Reading side-chain swaps in a minibinder for a phage tail assembly chaperone

The target is the phage tail assembly chaperone protein (E, or 41 or 14) from Hyphomicrobiales, or possibly one domain of it.

Target sequence: MKKQIVTLASPITINGKDVNEITLVREPIGRELGNFTPFDVAEGNIKALAYVLPKICSPHLPSTAIKDMSTGNIMAMTAGFNRFFDGLEPDGLVKTVETNPSQTTTSTTSPSQSDQKA

Starting sequence of the 88-residue minibinder: SEIFSIKQLDIAFDRFRRRMEREKKAGDNSLSEKETDAIYQAFQAIMQYMKENIVDSVSKSDIRRILREAGLGQYFDLFMRILRGLLQ

This is the structural model for those sequences.
């Protein structure tokens, strides 16, 4: 089971202690996404992050802690979620998955079909 | 028969964190440092259980068992009083 370690842009206080790392202990399963798609989470949609990340993060963060994160920390958490999909290096289908989160995230390649064979 | 959803536990945990922060700043701590740490550990143990088993709720008896297995059995009554108070 793959884990993703997220290094925060700035520390947050959890359990009365400052932390600089949050671990995403697994991918969420489909029912844990609720009405969101994986792309909503991968795009950094705040409502989606706040709904899904508490189900998979360690130490536990409630939804309000996600909503209260700095923008830098939100981007770090989003990047961490996207790393679950970085193992997509099969030849030809996924070349754009992963060099630069902001350029390859959202629209075209994360979806179900990064099928462009060049 | 008492059941707590993951949403209720999130709310309670957030309220606990904020209360501990306020009390620390005011210098008026209602719990010892050891008790505070134990309550944080209890919330974390319950949330870990729910993540590992992919469940959306726990009963009072689940909480008792989870805390006992985490070495926090002596804090069960304290935790339940705090949890109920935070959800009021």
């Amino acid at each position: 089971m793959k884990k993703q370690i997220v290094t925060l842009a700035s520390p947050i206080t959890i359990n009365g202690k400052d932390v600089n790392e949050i671990t995403l202990v697994r991918e969420p399963i489909g029912r844990e996404l609720g009405n969101f798609t994986p792309f909503d989470v991968a795009e950094g949609n705040i409502k989606a992050l706040a709904y899904v990340l508490p189900k998979i993060c360690s130490p536990h963060l409630p939804s309000t802690a996600i909503k209260d994160m700095s923008t830098g920390n939100i981007m770090a958490m989003t990047a961490g979620f996207n790393r679950f999909f970085d193992g997509l290096e099969p030849d030809g289908l996924v070349k754009t998955v992963e060099t630069n989160p902001s350029q390859t995230t959202t629209s075209t390649t994360s979806p179900s079909q990064s099928d462009q064979k060049a | 028969s008492e059941i707590f959803s993951i949403k209720q536990l999130d709310i309670a945990f957030d309220r606990f964190r904020r209360r501990m922060e306020r009390e620390k700043k005011a210098g008026d701590n209602s719990l010892s440092e050891k008790e505070t740490d134990a309550i944080y550990q209890a919330f974390q143990a319950i949330m870990q259980y729910m993540k590992e088993n992919i469940v959306d709720s726990v009963s009072k008896s689940d909480i008792r068992r989870i805390l006992r297995e985490a070495g926090l059995g002596q804090y069960f009554d304290l935790f339940m009083r705090i949890l109920r108070g935070l959800l009021q």

All structures and outcomes described here are computed predictions, and none has been measured in an experiment.

Does p.Asp14Val give the binder better predicted affinity than the starting design has? No, predicted affinity is far poorer. Asp14, on the binder's first helix, rests against target Pro62 and Thr64 and forms a hydrogen bond with the threonine. Valine has no polar group to make that bond, which may be why the variant cannot be placed on the target with confidence. The starting sequence remains the working design, the one on which the next swap is made.

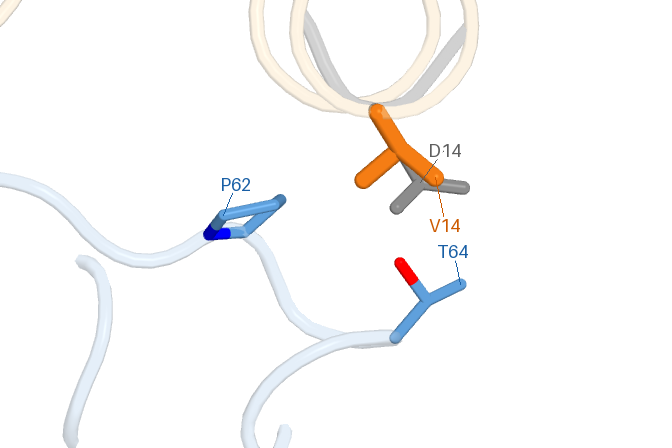
The swap p.Asp14Val is overlaid on the earlier design's pose near target Pro62 and Thr64, with the old side chain in gray, the new one in orange and target residues in blue. Only one of the repeated predictions is pictured each time, with dashes for its possible hydrogen bonds; the text counts only contacts that most of the models share.

Does p.Phe13Trp strengthen the modelled binding? No, it becomes much weaker, and the swap is dropped. Binder Phe13, also on the first helix, lies against target His60 and Pro62. Tryptophan is aromatic too, but its double ring may be too large for this spot. The variant has no reliable pose in which to check that idea.

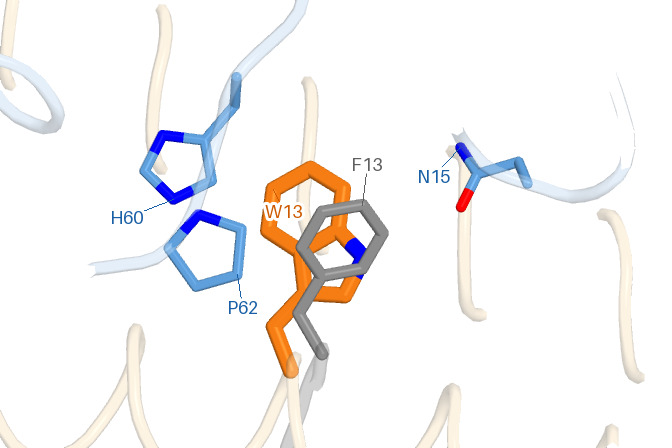
A close-up shows p.Phe13Trp with target Asn15, His60 and Pro62.

Would p.Tyr40Ser be expected to make binding worse or better? Worse, according to the prediction. Tyr40, on the binder's second helix, covers target Asn15 and Gly16. Serine keeps a hydroxyl but probably cannot reach the surface that the ring covers, and the binder's placement becomes uncertain. Tyrosine stays.

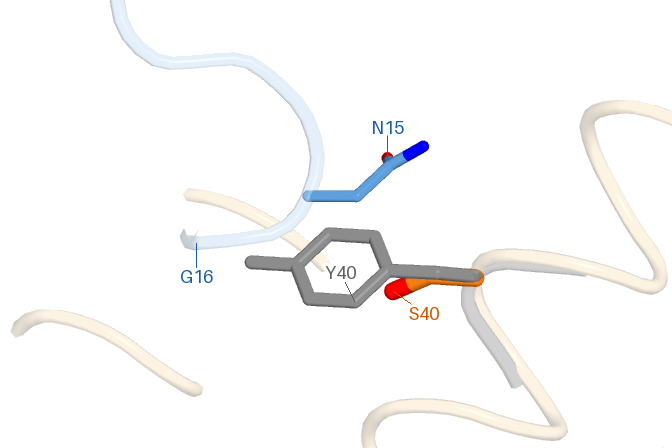
The swap p.Tyr40Ser is shown beside target Asn15 and Gly16.

Does p.Arg17Glu + p.Tyr40Trp weaken predicted binding? Yes, greatly, and neither swap is kept. Arg17, on the binder's first helix, only grazes target Thr13, Pro62, Thr64 and Ala65, while binder Tyr40 sits on target Asn15 and Gly16. This round reverses a charge at one site and enlarges a ring at the other. No dependable complex emerges, and either change, or both, could be responsible.

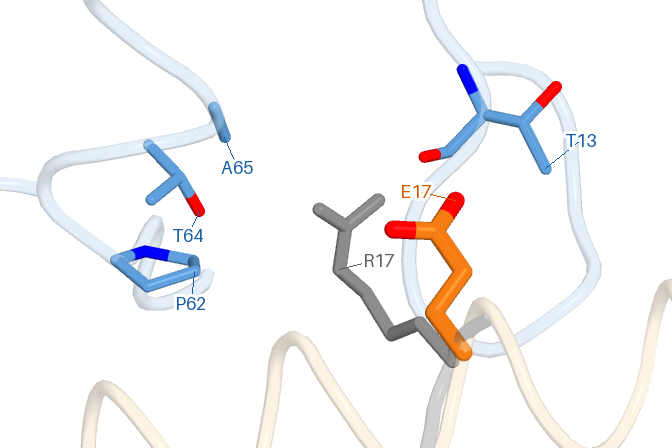
The swap p.Arg17Glu is overlaid on the earlier design's pose, with target Thr13, Pro62, Thr64 and Ala65.

Does p.Tyr40Leu improve on the working design's computed affinity? No, computed affinity is poorer, so Tyr40 stays in the binder. Leucine offers more hydrophobic bulk than serine, yet it too leaves the pose in doubt. Taken together, the two results suggest that a flat ring suits the surface of target Asn15 and Gly16 better than a short or branched side chain does.

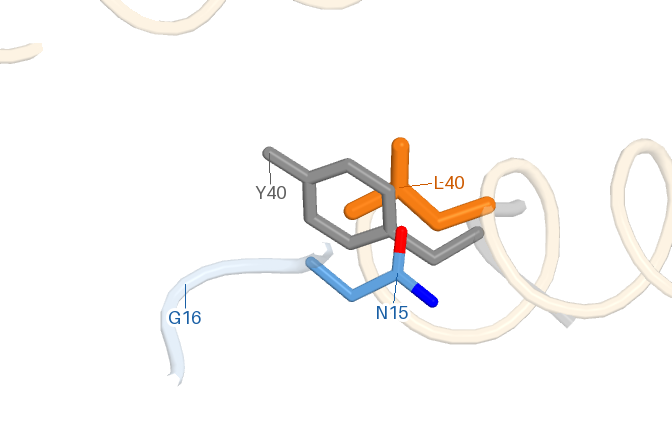
A close-up shows p.Tyr40Leu with target Asn15 and Gly16.

Is p.Met47Leu + p.Lys51Glu predicted to strengthen binding? No, modelled binding is far weaker, and the pair is set aside. Both positions lie on the binder's second helix, where Met47 touches target His60. Binder Lys51 runs along target Lys55, Ile56 and Cys57, hydrogen-bonding to His60 and to the backbone of Pro54 and Cys57, while its own backbone bonds to target Arg26. Glutamate cannot donate hydrogen bonds as lysine does, and leucine is less pliable than methionine. With both changed and no trustworthy pose, their effects cannot be separated.

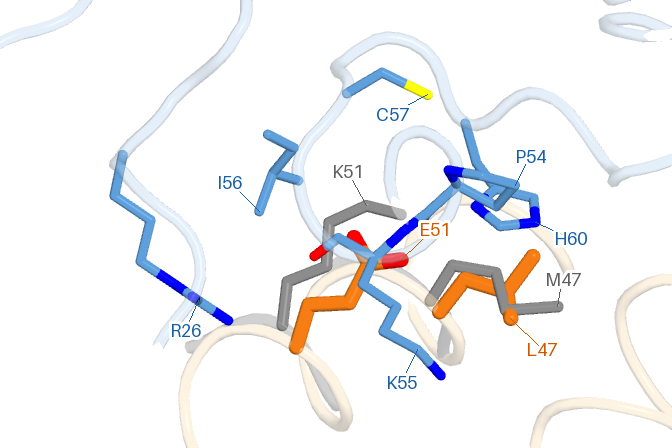
The pair p.Met47Leu + p.Lys51Glu is overlaid on the earlier design's pose, with target Arg26, Pro54, Lys55, Ile56, Cys57 and His60.

Would p.Lys51Ala make predicted binding worse or better? Far better, and this variant becomes the working design. Binder Ala51 gives up all of the lysine's side-chain contacts and keeps only the backbone hydrogen bond to target Arg26, so the contacts alone do not explain the gain. One possibility is that confining a long, positively charged side chain near target Arg26 and Lys55 costs more than its hydrogen bonds return. A residue with many contacts can still be worth replacing.

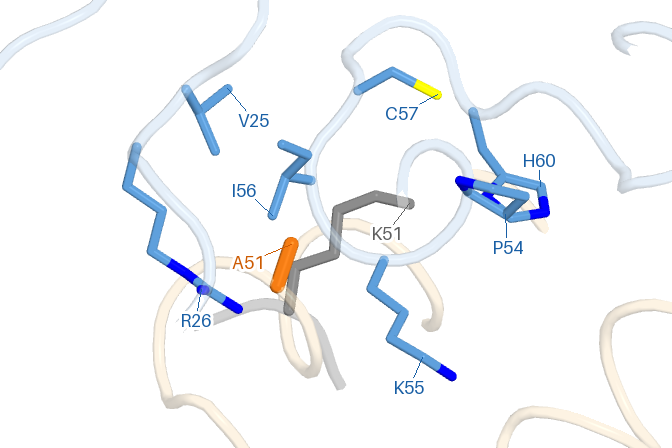
The swap p.Lys51Ala is shown among target Val25, Arg26, Pro54, Lys55, Ile56, Cys57 and His60.

Does p.Phe13Ile + p.Tyr40Phe weaken the modelled binding? Yes, by a wide margin, so both are discarded. Binder Ile13 scarcely reaches target His60 and loses the phenylalanine's contact with Pro62. Binder Phe40 still meets target Asn15, although binder Gln44 no longer does. The lost ring at position 13 is a plausible cause, but the missing tyrosine hydroxyl may matter as well.

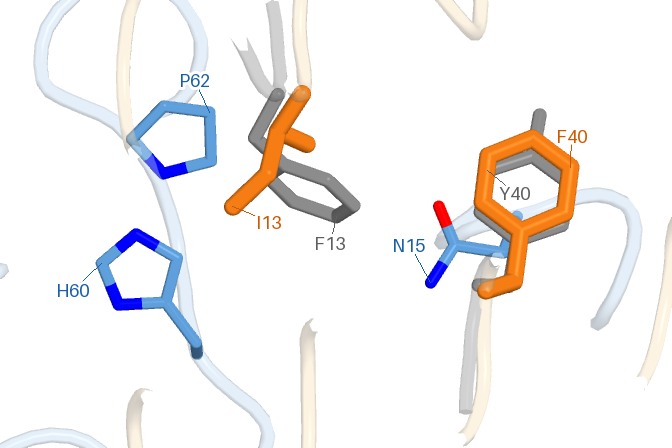
A close-up shows p.Phe13Ile + p.Tyr40Phe with target Asn15, His60 and Pro62.

Does p.Met47Phe give better predicted affinity than the working design has? No, about equal affinity is predicted. The binder's new ring leans on target His60 just as the methionine does, apparently trading one adequate packing partner for another. The working design keeps Met47.

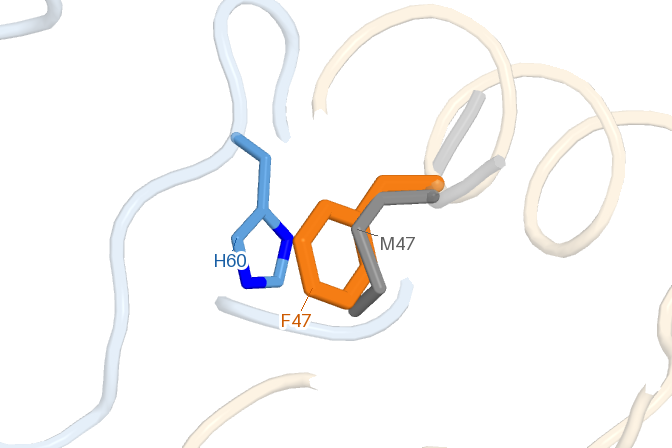
The swap p.Met47Phe is shown next to target His60.

Does p.Ile11Leu strengthen computed binding? No, it stays about the same, and the swap is not adopted. Neither side chain at this position on the binder's first helix makes lasting contact with the target, so exchanging similar hydrophobic groups presumably leaves the interface alone.

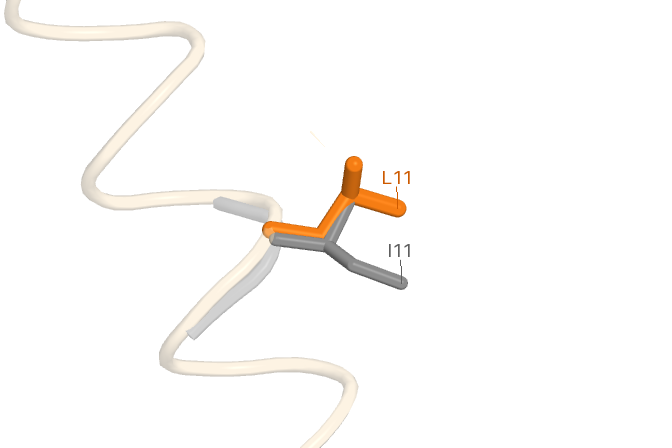
A close-up shows p.Ile11Leu, with no target residue near enough to be drawn.

Would p.Ile54Pro make the binder worse or better at binding in the model? Much worse, so isoleucine stays. Ile54 sits in a binder loop, nestling against target Arg26 and Ile29 while its backbone hydrogen-bonds to target Arg31. Proline preserves that bond and the Arg26 contact but loses Ile29. The missing hydrophobic contact is a likely cause, and proline's restricted backbone may add to it.

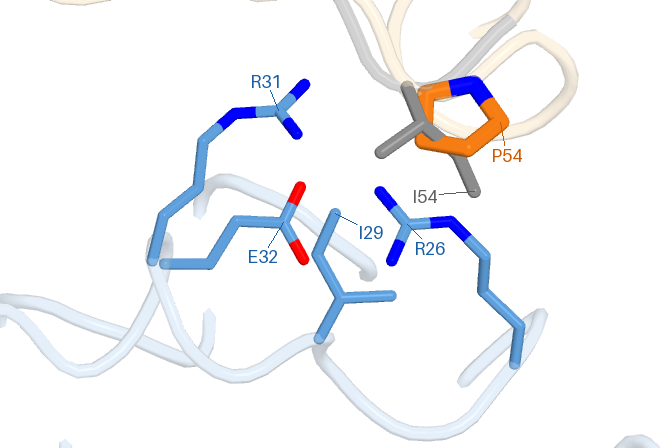
The swap p.Ile54Pro is shown with target Arg26, Ile29, Arg31 and Glu32.

Is p.Met47Ile expected to weaken binding? Yes, predicted binding falls sharply, and the swap is rejected. Binder Ile47 still touches target His60, though binder Gln44 loses its contact with target Asn15. That modest change hardly accounts for so large a drop. Since methionine and phenylalanine both serve here, isoleucine's branch close to the backbone may alter how the helix seats.

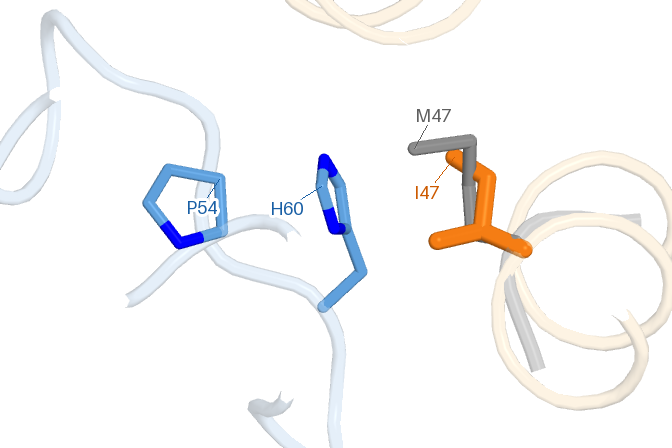
A close-up shows p.Met47Ile with target Pro54 and His60.

Does p.Asp14Phe raise predicted affinity above that of the working design? No, it lowers it greatly, and the binder keeps Asp14. A large nonpolar ring replaces the small side chain that fits against target Pro62 and hydrogen-bonds to Thr64, and no convincing pose results. As with valine, the outcome suggests that this site needs a hydrogen-bonding group.

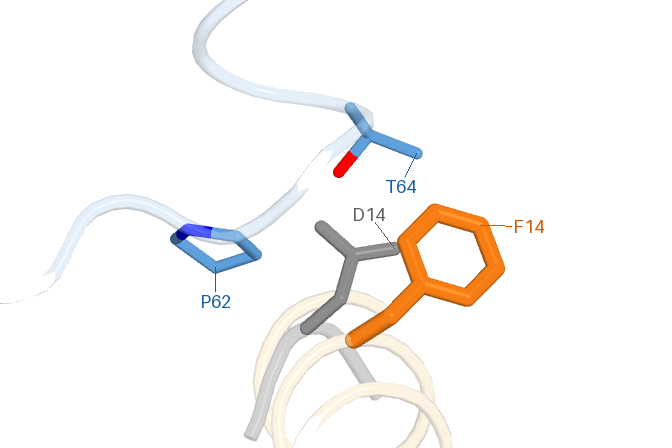
The swap p.Asp14Phe is shown beside target Pro62 and Thr64.

Does p.Ile6Phe strengthen the modelled binding? Yes, greatly, and it joins Ala51 in the working design. Ile6, early in the binder's first helix, reaches only target Lys55, whereas phenylalanine spans Pro54, Lys55 and His60. Aromatic rings pack well against proline, histidine and the hydrocarbon stem of lysine, so the broader coverage probably explains the gain. Elsewhere, target Asn15 gains a hydrogen bond with binder Asp37 and loses its packing with binder Gln44.

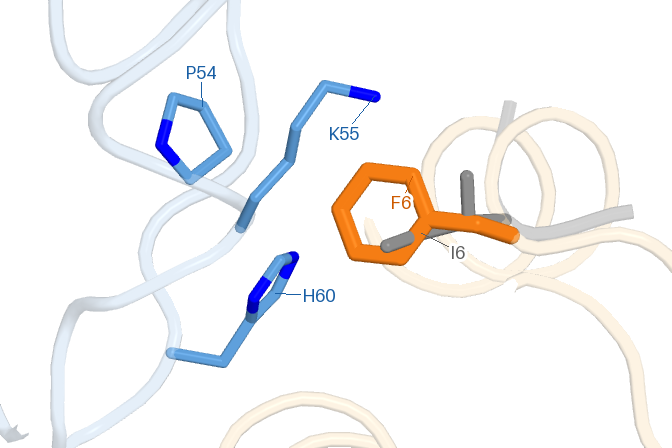
A close-up shows p.Ile6Phe with target Pro54, Lys55 and His60.

Would p.Ile54Val make predicted binding worse or better? Neither, and Ile54 is retained in the binder. Valine is one carbon smaller but still reaches target Arg26 and Ile29, and the backbone bond to target Arg31 persists. Set beside the proline result, this supports the idea that contact with Ile29 matters.

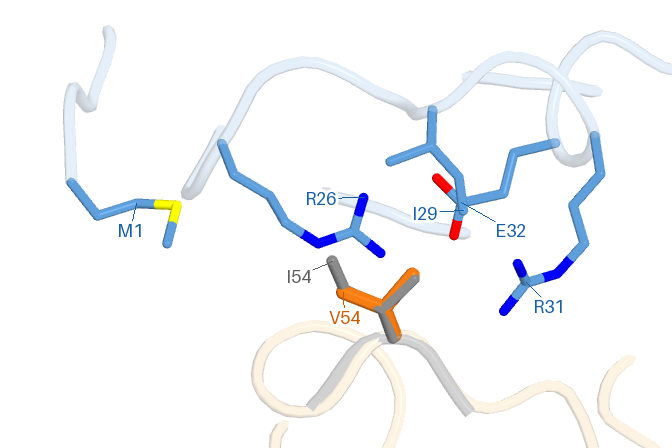
The swap p.Ile54Val is shown with target Met1, Arg26, Ile29, Arg31 and Glu32.

Does p.Arg17Gln + p.Met47Phe weaken computed binding? No, it strengthens it, and both swaps enter the working design. Going into this round, binder Arg17 rests on target Pro62 and hydrogen-bonds to Thr64; the glutamine merely brushes target Ile14, Asn15 and Pro62. Binder Phe47 maintains the contact with target His60. Because p.Met47Phe alone makes little difference in an earlier design, the gain may come from Gln17 or from the combination, but the binder has since acquired Phe6 too. The contacts offer no clear explanation.

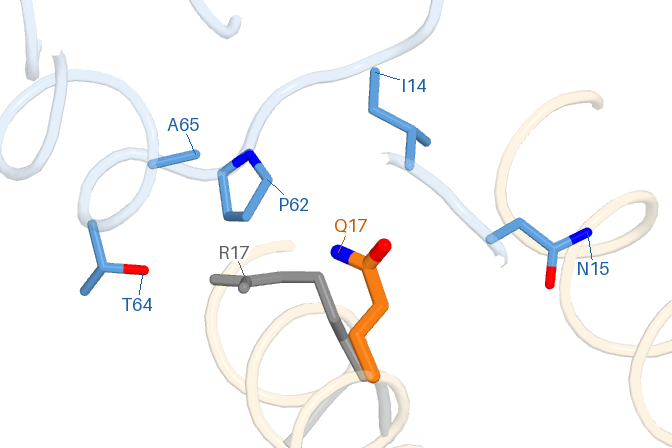
A close-up shows p.Arg17Gln with target Ile14, Asn15, Pro62, Thr64 and Ala65.

Does p.Ala51Glu + p.Ile54Gln give better predicted affinity than the working design has? No, predicted affinity is far poorer, and both are dropped. Beforehand, binder Ala51 bonds through its backbone to target Arg26, and binder Ile54 engages target Arg26, Ile29 and Arg31; afterwards the binder has no well-defined placement. A charged side chain at 51 or a polar one facing target Ile29 could each be costly. Both variants carrying Glu51 fare badly, but each includes another swap.

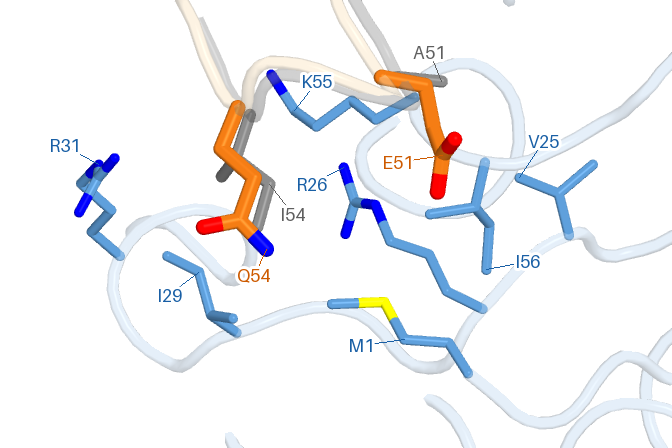
The pair p.Ala51Glu + p.Ile54Gln is overlaid on the earlier design's pose, with target residues including Arg26, Ile29, Arg31 and Lys55.

Is p.Asp14Ser predicted to strengthen binding? No, modelled binding stays about the same, and aspartate remains. Binder Ser14 still touches target Pro62 and hydrogen-bonds to Thr64, though it no longer packs against the threonine. Nearby, target Asn15 trades its hydrogen bond with binder Asp37 for one with binder Gln44, its backbone bonds to binder Gln17, and binder Tyr40 reaches target Gly16. That serine is tolerated where valine and phenylalanine are not suggests that the bond to target Thr64 matters more than a negative charge.

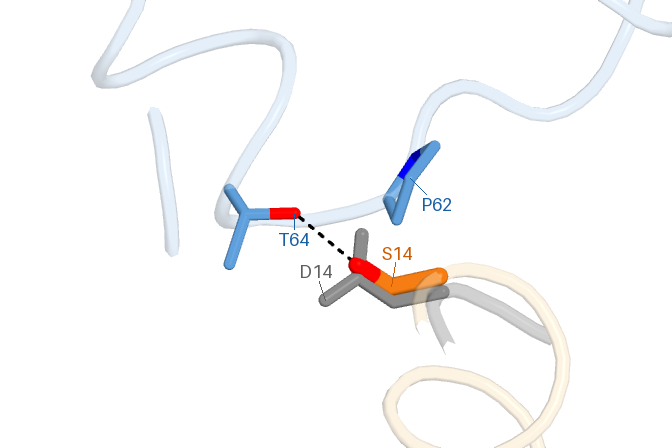
The swap p.Asp14Ser is shown beside target Pro62 and Thr64.

Would p.Gln17Glu be expected to make binding worse or better? Neither, by the prediction, so glutamine stays. Both binder side chains only skim target Ile14, Asn15 and Pro62, and an added negative charge seems to matter little there. This hints that tryptophan is the larger problem in p.Arg17Glu + p.Tyr40Trp, although that round starts from a different design.

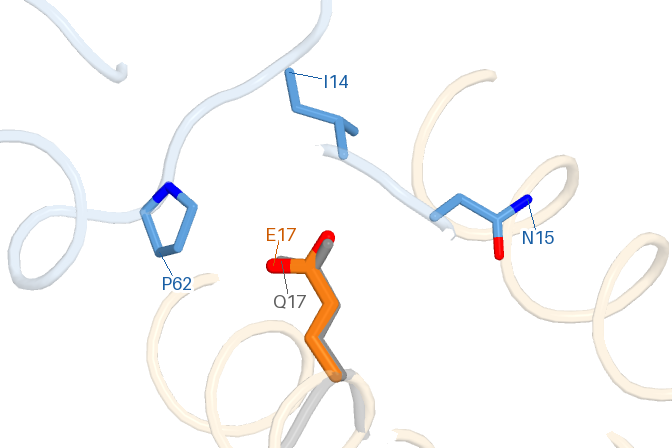
A close-up shows p.Gln17Glu with target Ile14, Asn15 and Pro62.

The best design overall carries p.Ile6Phe + p.Arg17Gln + p.Met47Phe + p.Lys51Ala. It is predicted to bind far better than the starting design, and its interface is modelled with confidence.

Its sequence is: SEIFSFKQLDIAFDRFQRRMEREKKAGDNSLSEKETDAIYQAFQAIFQYMAENIVDSVSKSDIRRILREAGLGQYFDLFMRILRGLLQ

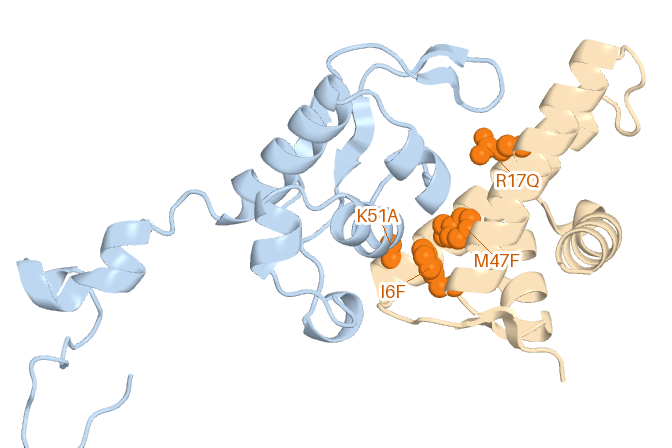
The whole final complex is shown with the target in pale blue, the binder in pale orange and the side chains that differ from the start as orange spheres.

What, then, does this target want from a binder? The predictions favor aromatic packing around target His60. Binder Phe6 covers it along with Pro54 and Lys55, binder Phe13 bridges it and Pro62, and binder position 47 meets it with phenylalanine or methionine. Polar residues complete the patch: binder Asp10 hydrogen-bonds to target His60 and Ser63, binder Gln44 to the backbone of target His60, and binder Asp37 to target Asn15, although none of these three is varied here. Binder position 14 does best with a small hydrogen-bonding partner for target Thr64, either aspartate or serine, and tyrosine is the preferred choice among those tried at position 40, over target Ile14 and Asn15.

The predictions also favor alanine at binder position 51, whose backbone alone bonds to target Arg26, and isoleucine or valine at 54, reaching target Ile29 with a backbone bond to Arg31. Glutamine and glutamate serve about equally at 17. In the binder, the predictions disfavor tryptophan at 13, nonpolar side chains at 14, serine or leucine at 40, isoleucine at 47, lysine at 51 and proline at 54. Ile13, Trp40, Glu51 and Gln54 also deserve caution, though the evidence against them comes only from paired swaps.